The target is a protein of the MTH938/NDUFAF3 family from Caulobacteraceae. Its binding site spans strands, a helical surface and nearby loops, and the binder is a helical miniprotein of 94 residues. All structures and binding effects here are computed, and none has been tested experimentally.

Target sequence: MLILQDEARPWPVRSLAELTPEQFAEVIGLGAREVEFVLLGVGQVNAQPPRAVREALARAGIGLEFMDTPTAARTYNLLTAEGRRLAAALIAI

Starting binder: PSRRQRNFLREKERLKEYRKEYPDVPDSLFDDAELLVDLLILGKESHKRTQKYIFKSIARRLKEGGYDISPFRELFELLLNNGIISKEEYEEVN

This is the structural model for those sequences.
Amino acid sequence: MLILQDEARPWPVRSLAELTPEQFAEVIGLGAREVEFVLLGVGQVNAQPPRAVREALARAGIGLEFMDTPTAARTYNLLTAEGRRLAAALIAI
Amino acid sequence: PSRRQRNFLREKERLKEYRKEYPDVPDSLFDDAELLVDLLILGKESHKRTQKYIFKSIARRLKEGGYDISPFRELFELLLNNGIISKEEYEEVN
């Protein structure tokens, strides 16, 4: 699931291993003014995403923070309630 | 678990006890403090921005609501000692 500007969108990413920069094209297209950083929920257990993903977001001026999906969802809700501009990219568990 | 991880786990338990001792402090502040400890347990390297933003949210709400900061002092010390907040930020809330 991809959450942009508080709207959930289909995001057909099933595992961290298949994650690619192309799957962030909508986030990158919004730009760094609309999205300060991405909260990536990597699944049930925390694991590091591919380097290429962070690099692609960084070239657009967008940060990346990753954690297990349940923690990412809780953190997204807190930070958006505080007025932070971020996206959530959540791999289902 | 490492000594650092055990310290974080101990802080999480301390927050649960403080919730009982400080009923006038909103549950949402304790919930968010426990989330911040959860992020420390996961590792600070990939969560520094998030950790600082949660700290700022807690600090702002404590100040605006005039709530007792005593139950959160150890958490703020952990954030300082782990380089998540500056000495100036720590002293501002104490």

Each mutant is made from the best design so far and compared with it. Replacements always refer to the binder.

Does D32W/Y53D/K56E tend to improve or spoil binding? The binder's Asp32 rests on target Leu78, and its Lys56 grazes Arg84. Its Tyr53, in helix 3, hydrogen-bonds to target Glu36 and lies against Phe37, Leu79 and Arg84. The combination is predicted to spoil binding badly, and no reliable pose emerges. Losing the aromatic ring is a plausible cause, though not an isolated one.

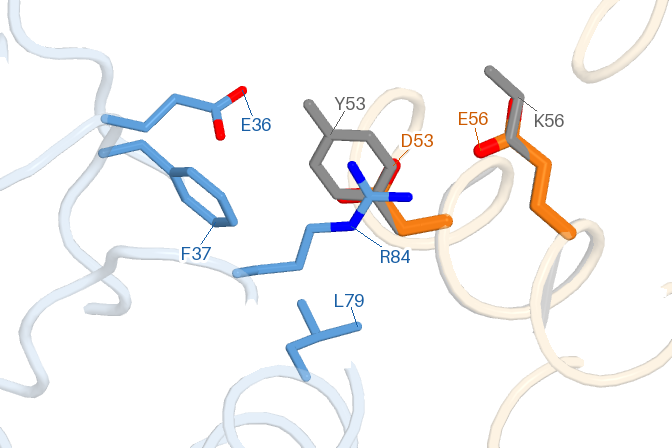
Y53D and K56E are overlaid on the earlier pose near target Glu36, Phe37, Leu79 and Arg84, with old side chains gray, new ones orange and target residues blue. In every panel, a dashed line is a polar contact in that particular model; the text goes by what most predictions agree on, which may be fewer bonds.

What is the expected effect of L35I/R49K/Y53G? Besides Tyr53, this changes Leu35, which leans on target Arg74, and Arg49, which contacts target Glu36, Phe37 and Glu65. Binding is expected to diminish sharply, again without a dependable pose. Glycine has no side chain to replace the tyrosine's contacts and may also loosen the helix.

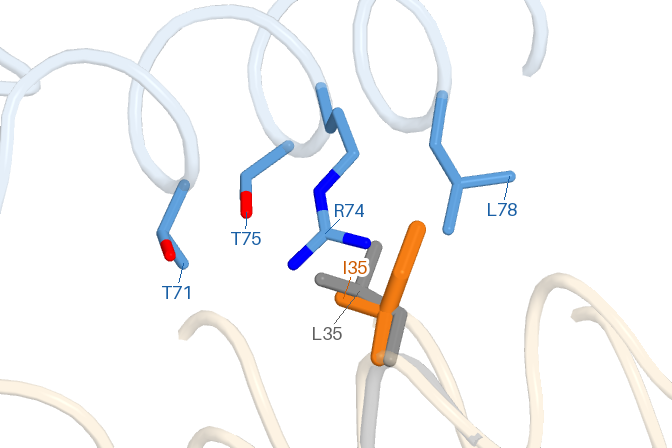
L35I is overlaid on the earlier pose beside target Thr71, Arg74, Thr75 and Leu78.

Would H47N/T50S/E64K strengthen the grip? Binder loop residue His47 hydrogen-bonds to the backbone of target Phe66 and touches Met67. In binder helix 3, Thr50 hydrogen-bonds to target Glu65 and touches Thr75, while binder Glu64 has no lasting contact. Yes, predicted binding strengthens, and all three replacements are kept. Asn47 only brushes the target, Ser50 retains the Glu65 bonds, and Lys64 stays unengaged. The gain may be indirect: binder Ser46 now pairs backbone to backbone with target Phe66, and binder Leu42 settles against target Asn46 and Met67.

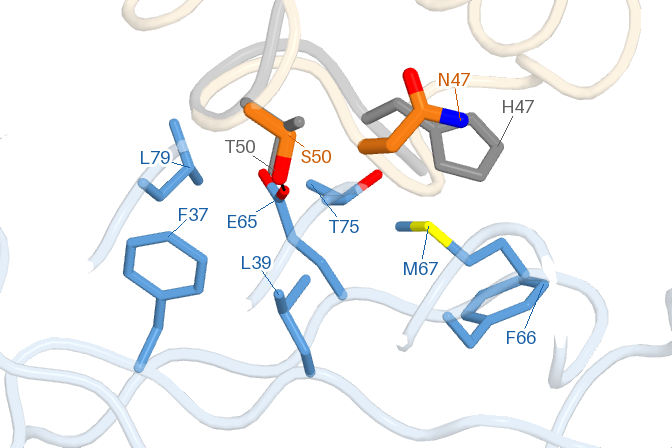
T50S and H47N appear with target Glu65, Phe66, Met67 and Thr75.

Does L42Y weaken binding? This is the helix 2 leucine now resting on target Asn46 and Met67. Yes, the model weakens it greatly. The pose shifts, and the tyrosine meets target Pro70 and Arg74 instead, suggesting that the ring does not fit the leucine's spot.

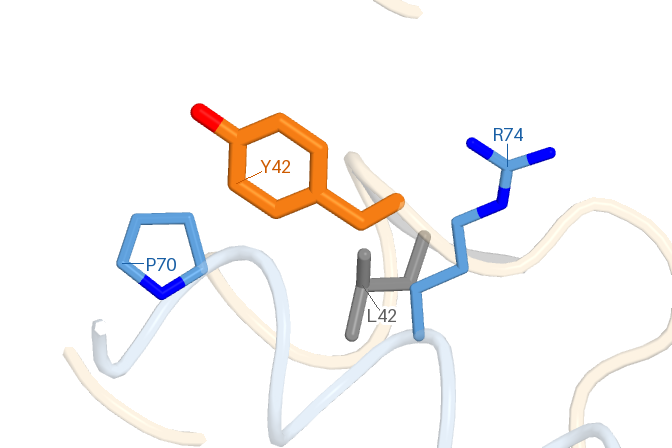
L42Y appears near target Pro70 and Arg74, with the old binder overlaid on the new pose.

What's the verdict on R49L? Arg49, early in helix 3, forms a salt bridge with target Glu36, touches Phe37 and Glu65, and makes a backbone hydrogen bond to Glu65. The prediction is favorable: stronger binding, so Leu49 is carried forward. It keeps everything except the salt bridge. A compact hydrophobic side chain probably suits the target's Phe37 ring better than a long, charged one.

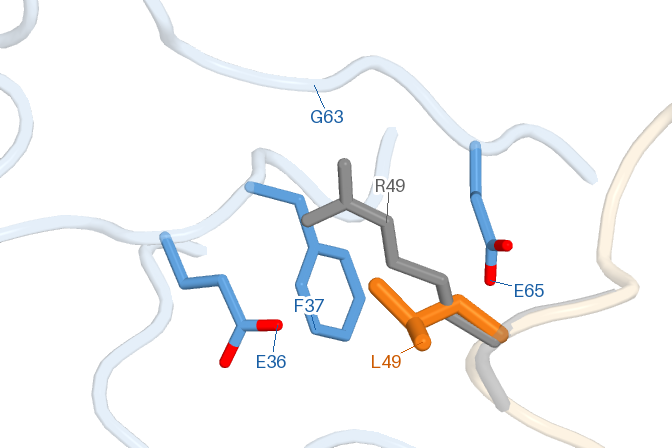
R49L is shown with target Glu36, Phe37, Gly63 and Glu65.

Does L39K/N47D/R61L improve or spoil binding? Binder Leu39 sits on target Met67, while the binder's Asn47 and Arg61 only skim the surface. Modeled binding suffers severely. In a different pose, Lys39 forms a salt bridge with target Glu82, Asp47 lies near that same negative charge, and Leu61 has no stable contact. Putting a charge at a hydrophobic contact may be part of the trouble.

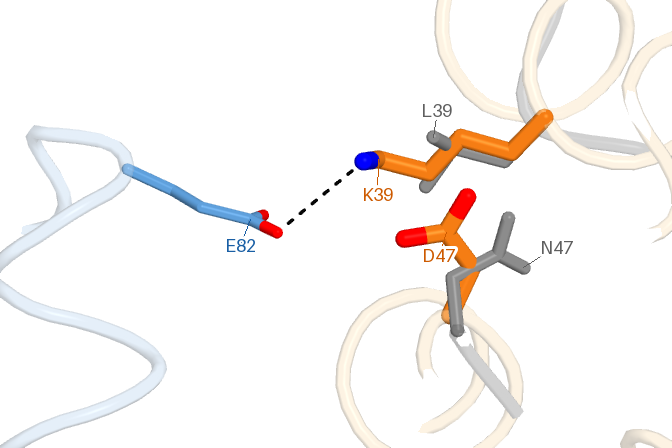
L39K and N47D appear near target Glu82, with the old binder overlaid on the new pose.

What should we expect from R60N? Arg60, in helix 3, forms a salt bridge with target Glu82. Essentially no effect is expected, and Arg60 stays. Asparagine makes no lasting contact, so the bridge seems to add little, as is common for charge pairs exposed to water.

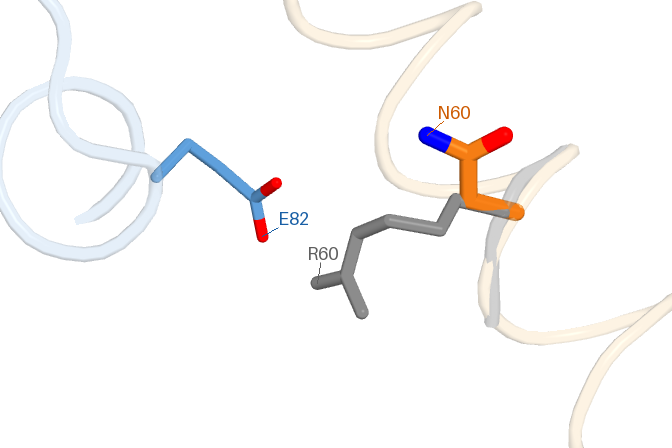
R60N is shown with target Glu82.

Would I54Y/K56E/S57Y tighten the grip? Along helix 3, Ile54 touches target Leu78, Lys56 grazes target Arg84, and Ser57 hydrogen-bonds to target Glu82. No, the predicted grip is much weaker. Both tyrosines find contacts, and Glu56 gains a salt bridge with Arg84, but binder Asp31 and Asp32 lose their links to target Arg74 and Leu78. The added bulk may push helix 2 away.

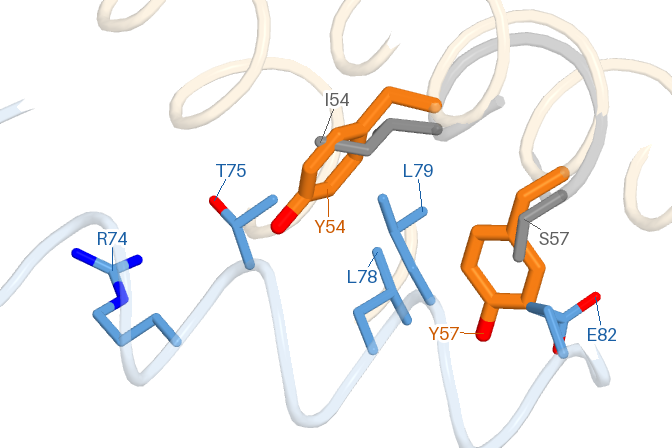
I54Y and S57Y appear with target Arg74, Thr75, Leu78, Leu79 and Glu82.

Does L49H/S50E/S57E weaken binding? Leu49 lies against target Phe37, and the two serines hydrogen-bond to target Glu65 and Glu82. Yes, computed binding drops steeply, with no trustworthy pose. Repulsion is a reasonable guess, since each new glutamate would face one on the target.

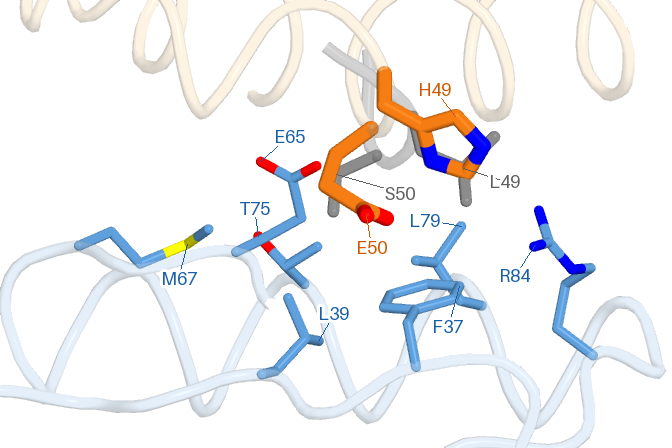
S50E and L49H appear with target residues including Phe37, Glu65 and Met67.

What's the verdict on V37A/S46Q/K48R? Binder Val37 has no persistent contact, Ser46 bonds to the backbone of target Phe66, and Lys48 makes a backbone hydrogen bond to target Glu65. It is favorable: predicted binding is stronger, and this mutant becomes the best design so far. Gln46 keeps the Phe66 bonds and adds a hydrogen bond to target Asn46, while binder Asn47 now rests on Glu65. Ala37 and Arg48 behave like their predecessors. Glutamine's longer reach could explain the gain, but it is never tested alone.

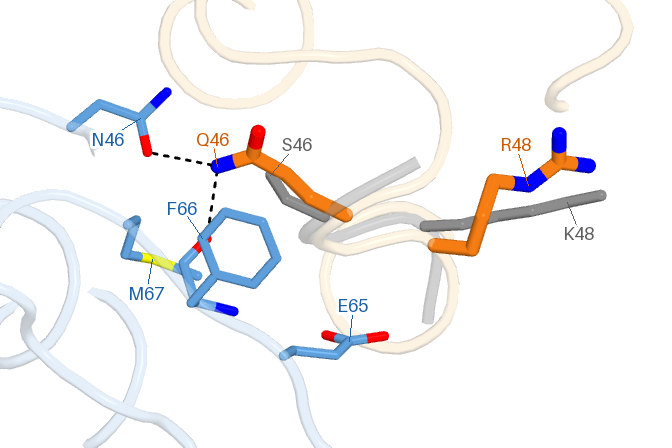
S46Q and K48R are shown with target Asn46, Glu65, Phe66 and Met67.

Does L39I/N47E/R48D tend to help or spoil binding? Binder Leu39 touches target Met67, and Asn47 and Arg48 both engage target Glu65. It is predicted to spoil binding badly. Ile39 moves to target Thr71 and Thr75, Glu47 hardly reaches Glu65, and Asp48 loses contact. Binder Gln46 also loses its Asn46 bond and its backbone pairing with Phe66. Two new acids near Glu65 may dislodge the loop.

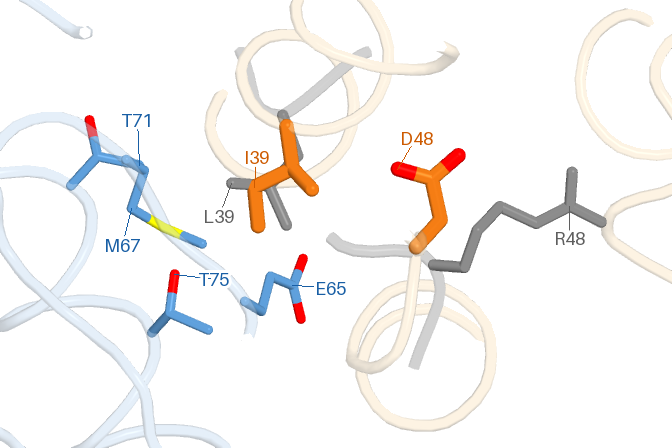
L39I and R48D appear with target Glu65, Met67, Thr71 and Thr75.

What is the expected effect of D31E? Asp31, in helix 2, only brushes target Arg74. Binding is expected to stay about the same, so Asp31 remains. Glutamate carries the same charge and makes the same glancing contact, which probably explains the tie.

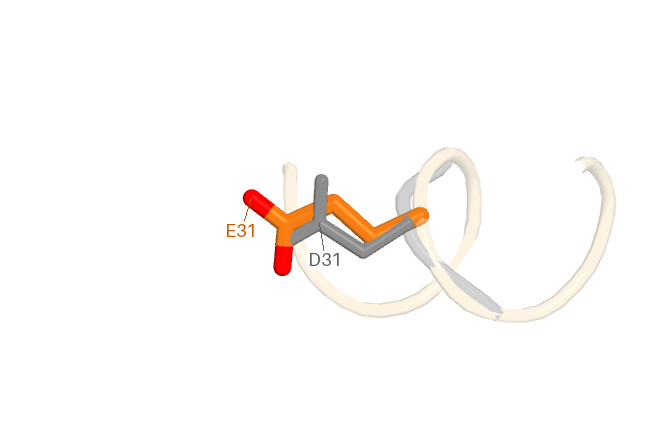
D31E is shown with no target residue close enough to draw.

Would L42F/I54A/R60E strengthen the binder's hold? Leu42 rests on target Asn46 and Met67, Ile54 touches target Leu78, and Arg60 pairs with target Glu82. No, the modeled hold is far weaker. The pose shifts, Phe42 finds no stable contact, and binder Gln46 loses its hydrogen bonds. Ala54 still touches Leu78, while Glu60 sits near the like charge of Glu82. Both repulsion and another ring at position 42 could contribute.

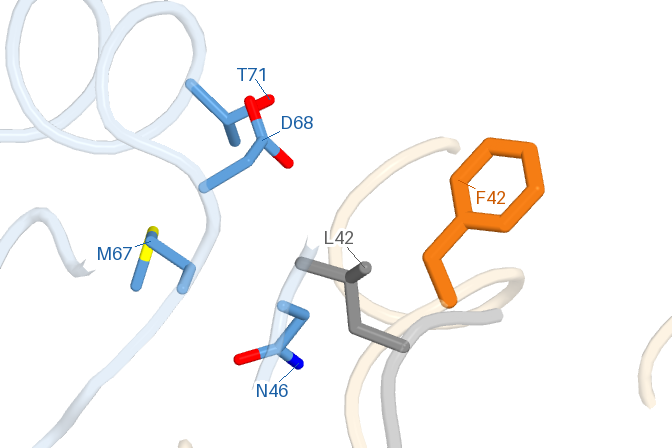
L42F appears with target Asn46, Met67, Asp68 and Thr71.

Does L35M/L39F/S57L weaken binding? The original residues contact target Arg74, Met67 and Glu82, respectively. Yes, by a wide margin in the prediction. All three newcomers still touch those partners, but Leu57 cannot make serine's hydrogen bond, binder Leu42 loses its contacts, and Gln46 lets go of target Asn46. Perhaps Phe39 crowds Leu42 away from Met67.

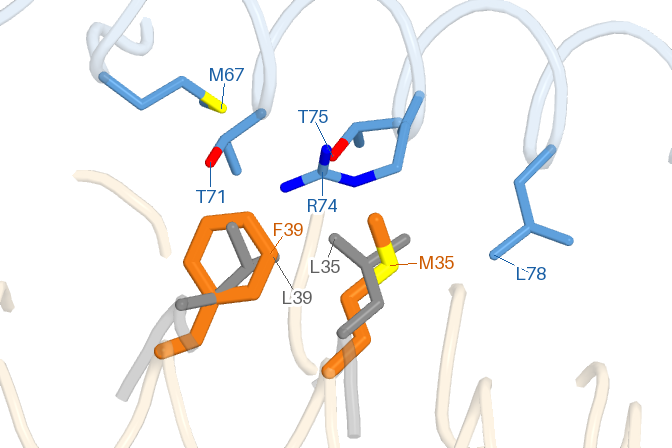
L35M and L39F are shown with target Met67, Thr71, Arg74, Thr75 and Leu78.

What's the verdict on D31N/Q46I/Y53E? Asp31 grazes target Arg74, Gln46 bonds to target Asn46 and Phe66, and Tyr53 spans the patch around target Phe37 and Leu79. It is unfavorable: much weaker predicted binding. Asn31 changes little, Ile46 touches Phe66 without hydrogen bonds, and Glu53 contacts only target Arg84. The new salt bridge there apparently cannot make up for the losses.

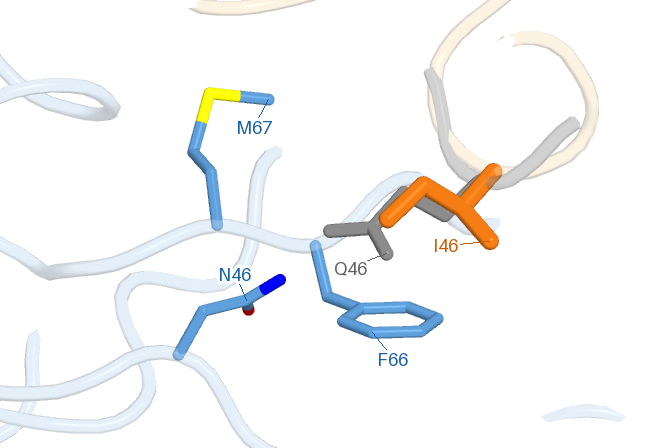
Q46I appears with target Asn46, Phe66 and Met67.

What effect should Q46R/S50T/Y53F have? Gln46 hydrogen-bonds to target Asn46 and Phe66, Ser50 to target Glu65, and Tyr53 to target Glu36. Binding is expected to diminish greatly. No reliable pose emerges, so contacts cannot explain the result. The missing tyrosine hydroxyl, the restored threonine or the bulkier loop residue might each matter.

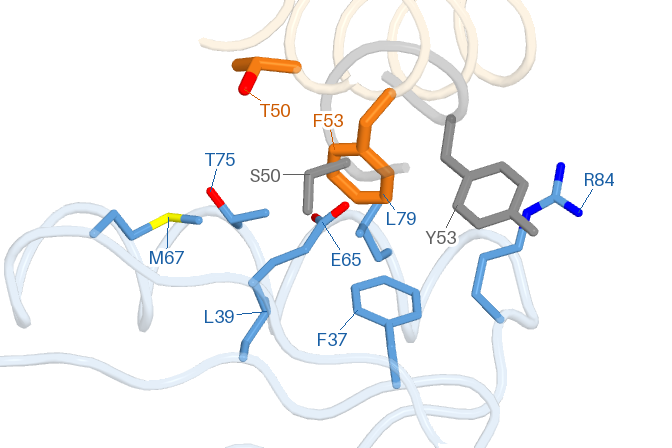
Y53F and S50T are overlaid on the earlier pose near target Phe37, Glu65, Leu79 and Arg84.

Would L35K/L42F/S50R strengthen the grip? Leu35 leans on target Arg74, Leu42 on target Asn46 and Met67, and Ser50 bonds to target Glu65. No, predicted binding is far weaker, and the pose is uncertain. Lys35 would face a positive charge, while phenylalanine and arginine may be too large for their places.

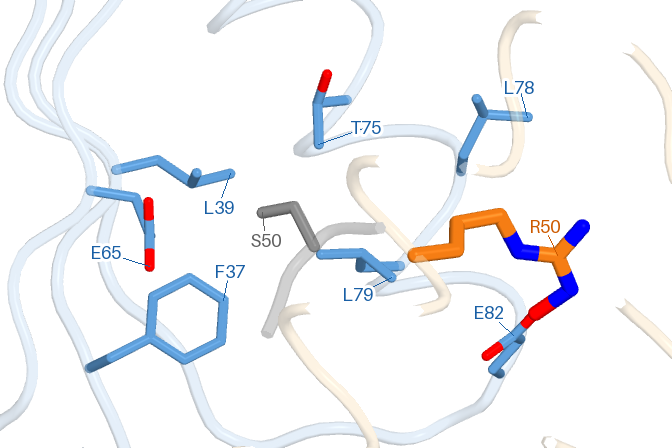
S50R appears with target residues including Phe37, Glu65, Thr75 and Leu79.

The best design overall carries V37A/S46Q/H47N/K48R/R49L/T50S/E64K. Its interface is modeled with confidence, and it is predicted to bind far better than the starting design.

Final binder: PSRRQRNFLREKERLKEYRKEYPDVPDSLFDDAELLADLLILGKEQNRLSQKYIFKSIARRLKKGGYDISPFRELFELLLNNGIISKEEYEEVN

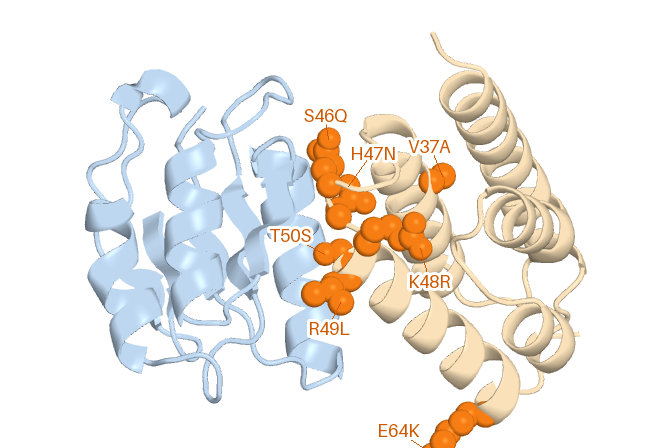
The final complex shows the target in pale blue and the binder in pale orange, with side chains that differ from the start as orange spheres.

The predictions favor a binder whose residues 46 to 50 hydrogen-bond along the target strand at Glu65 and Phe66, largely through the backbone. The favored set has glutamine at 46 to reach target Asn46, a small serine at 50, and leucine at 49 against target Phe37. Only the leucine's benefit is shown in isolation. Further along helix 3, the models favor keeping Tyr53 for both packing and hydrogen bonding, an aliphatic Ile54 on target Leu78, and a small polar Ser57 at target Glu82, although this evidence comes from combined replacements. On helix 2, they favor leucines at 35, 39 and 42, covering target Arg74, Met67 and Asn46. Binder positions 31 and 60 each tolerate the single replacement tried.

The predictions argue against aromatic rings at binder position 42 and, less directly, against extra bulk at 39, 50, 54 and 57 or acids facing target Glu65 and Glu82. Preserving the loop's hydrogen bonds and the neighboring hydrophobic contacts appears to count for more than adding salt bridges.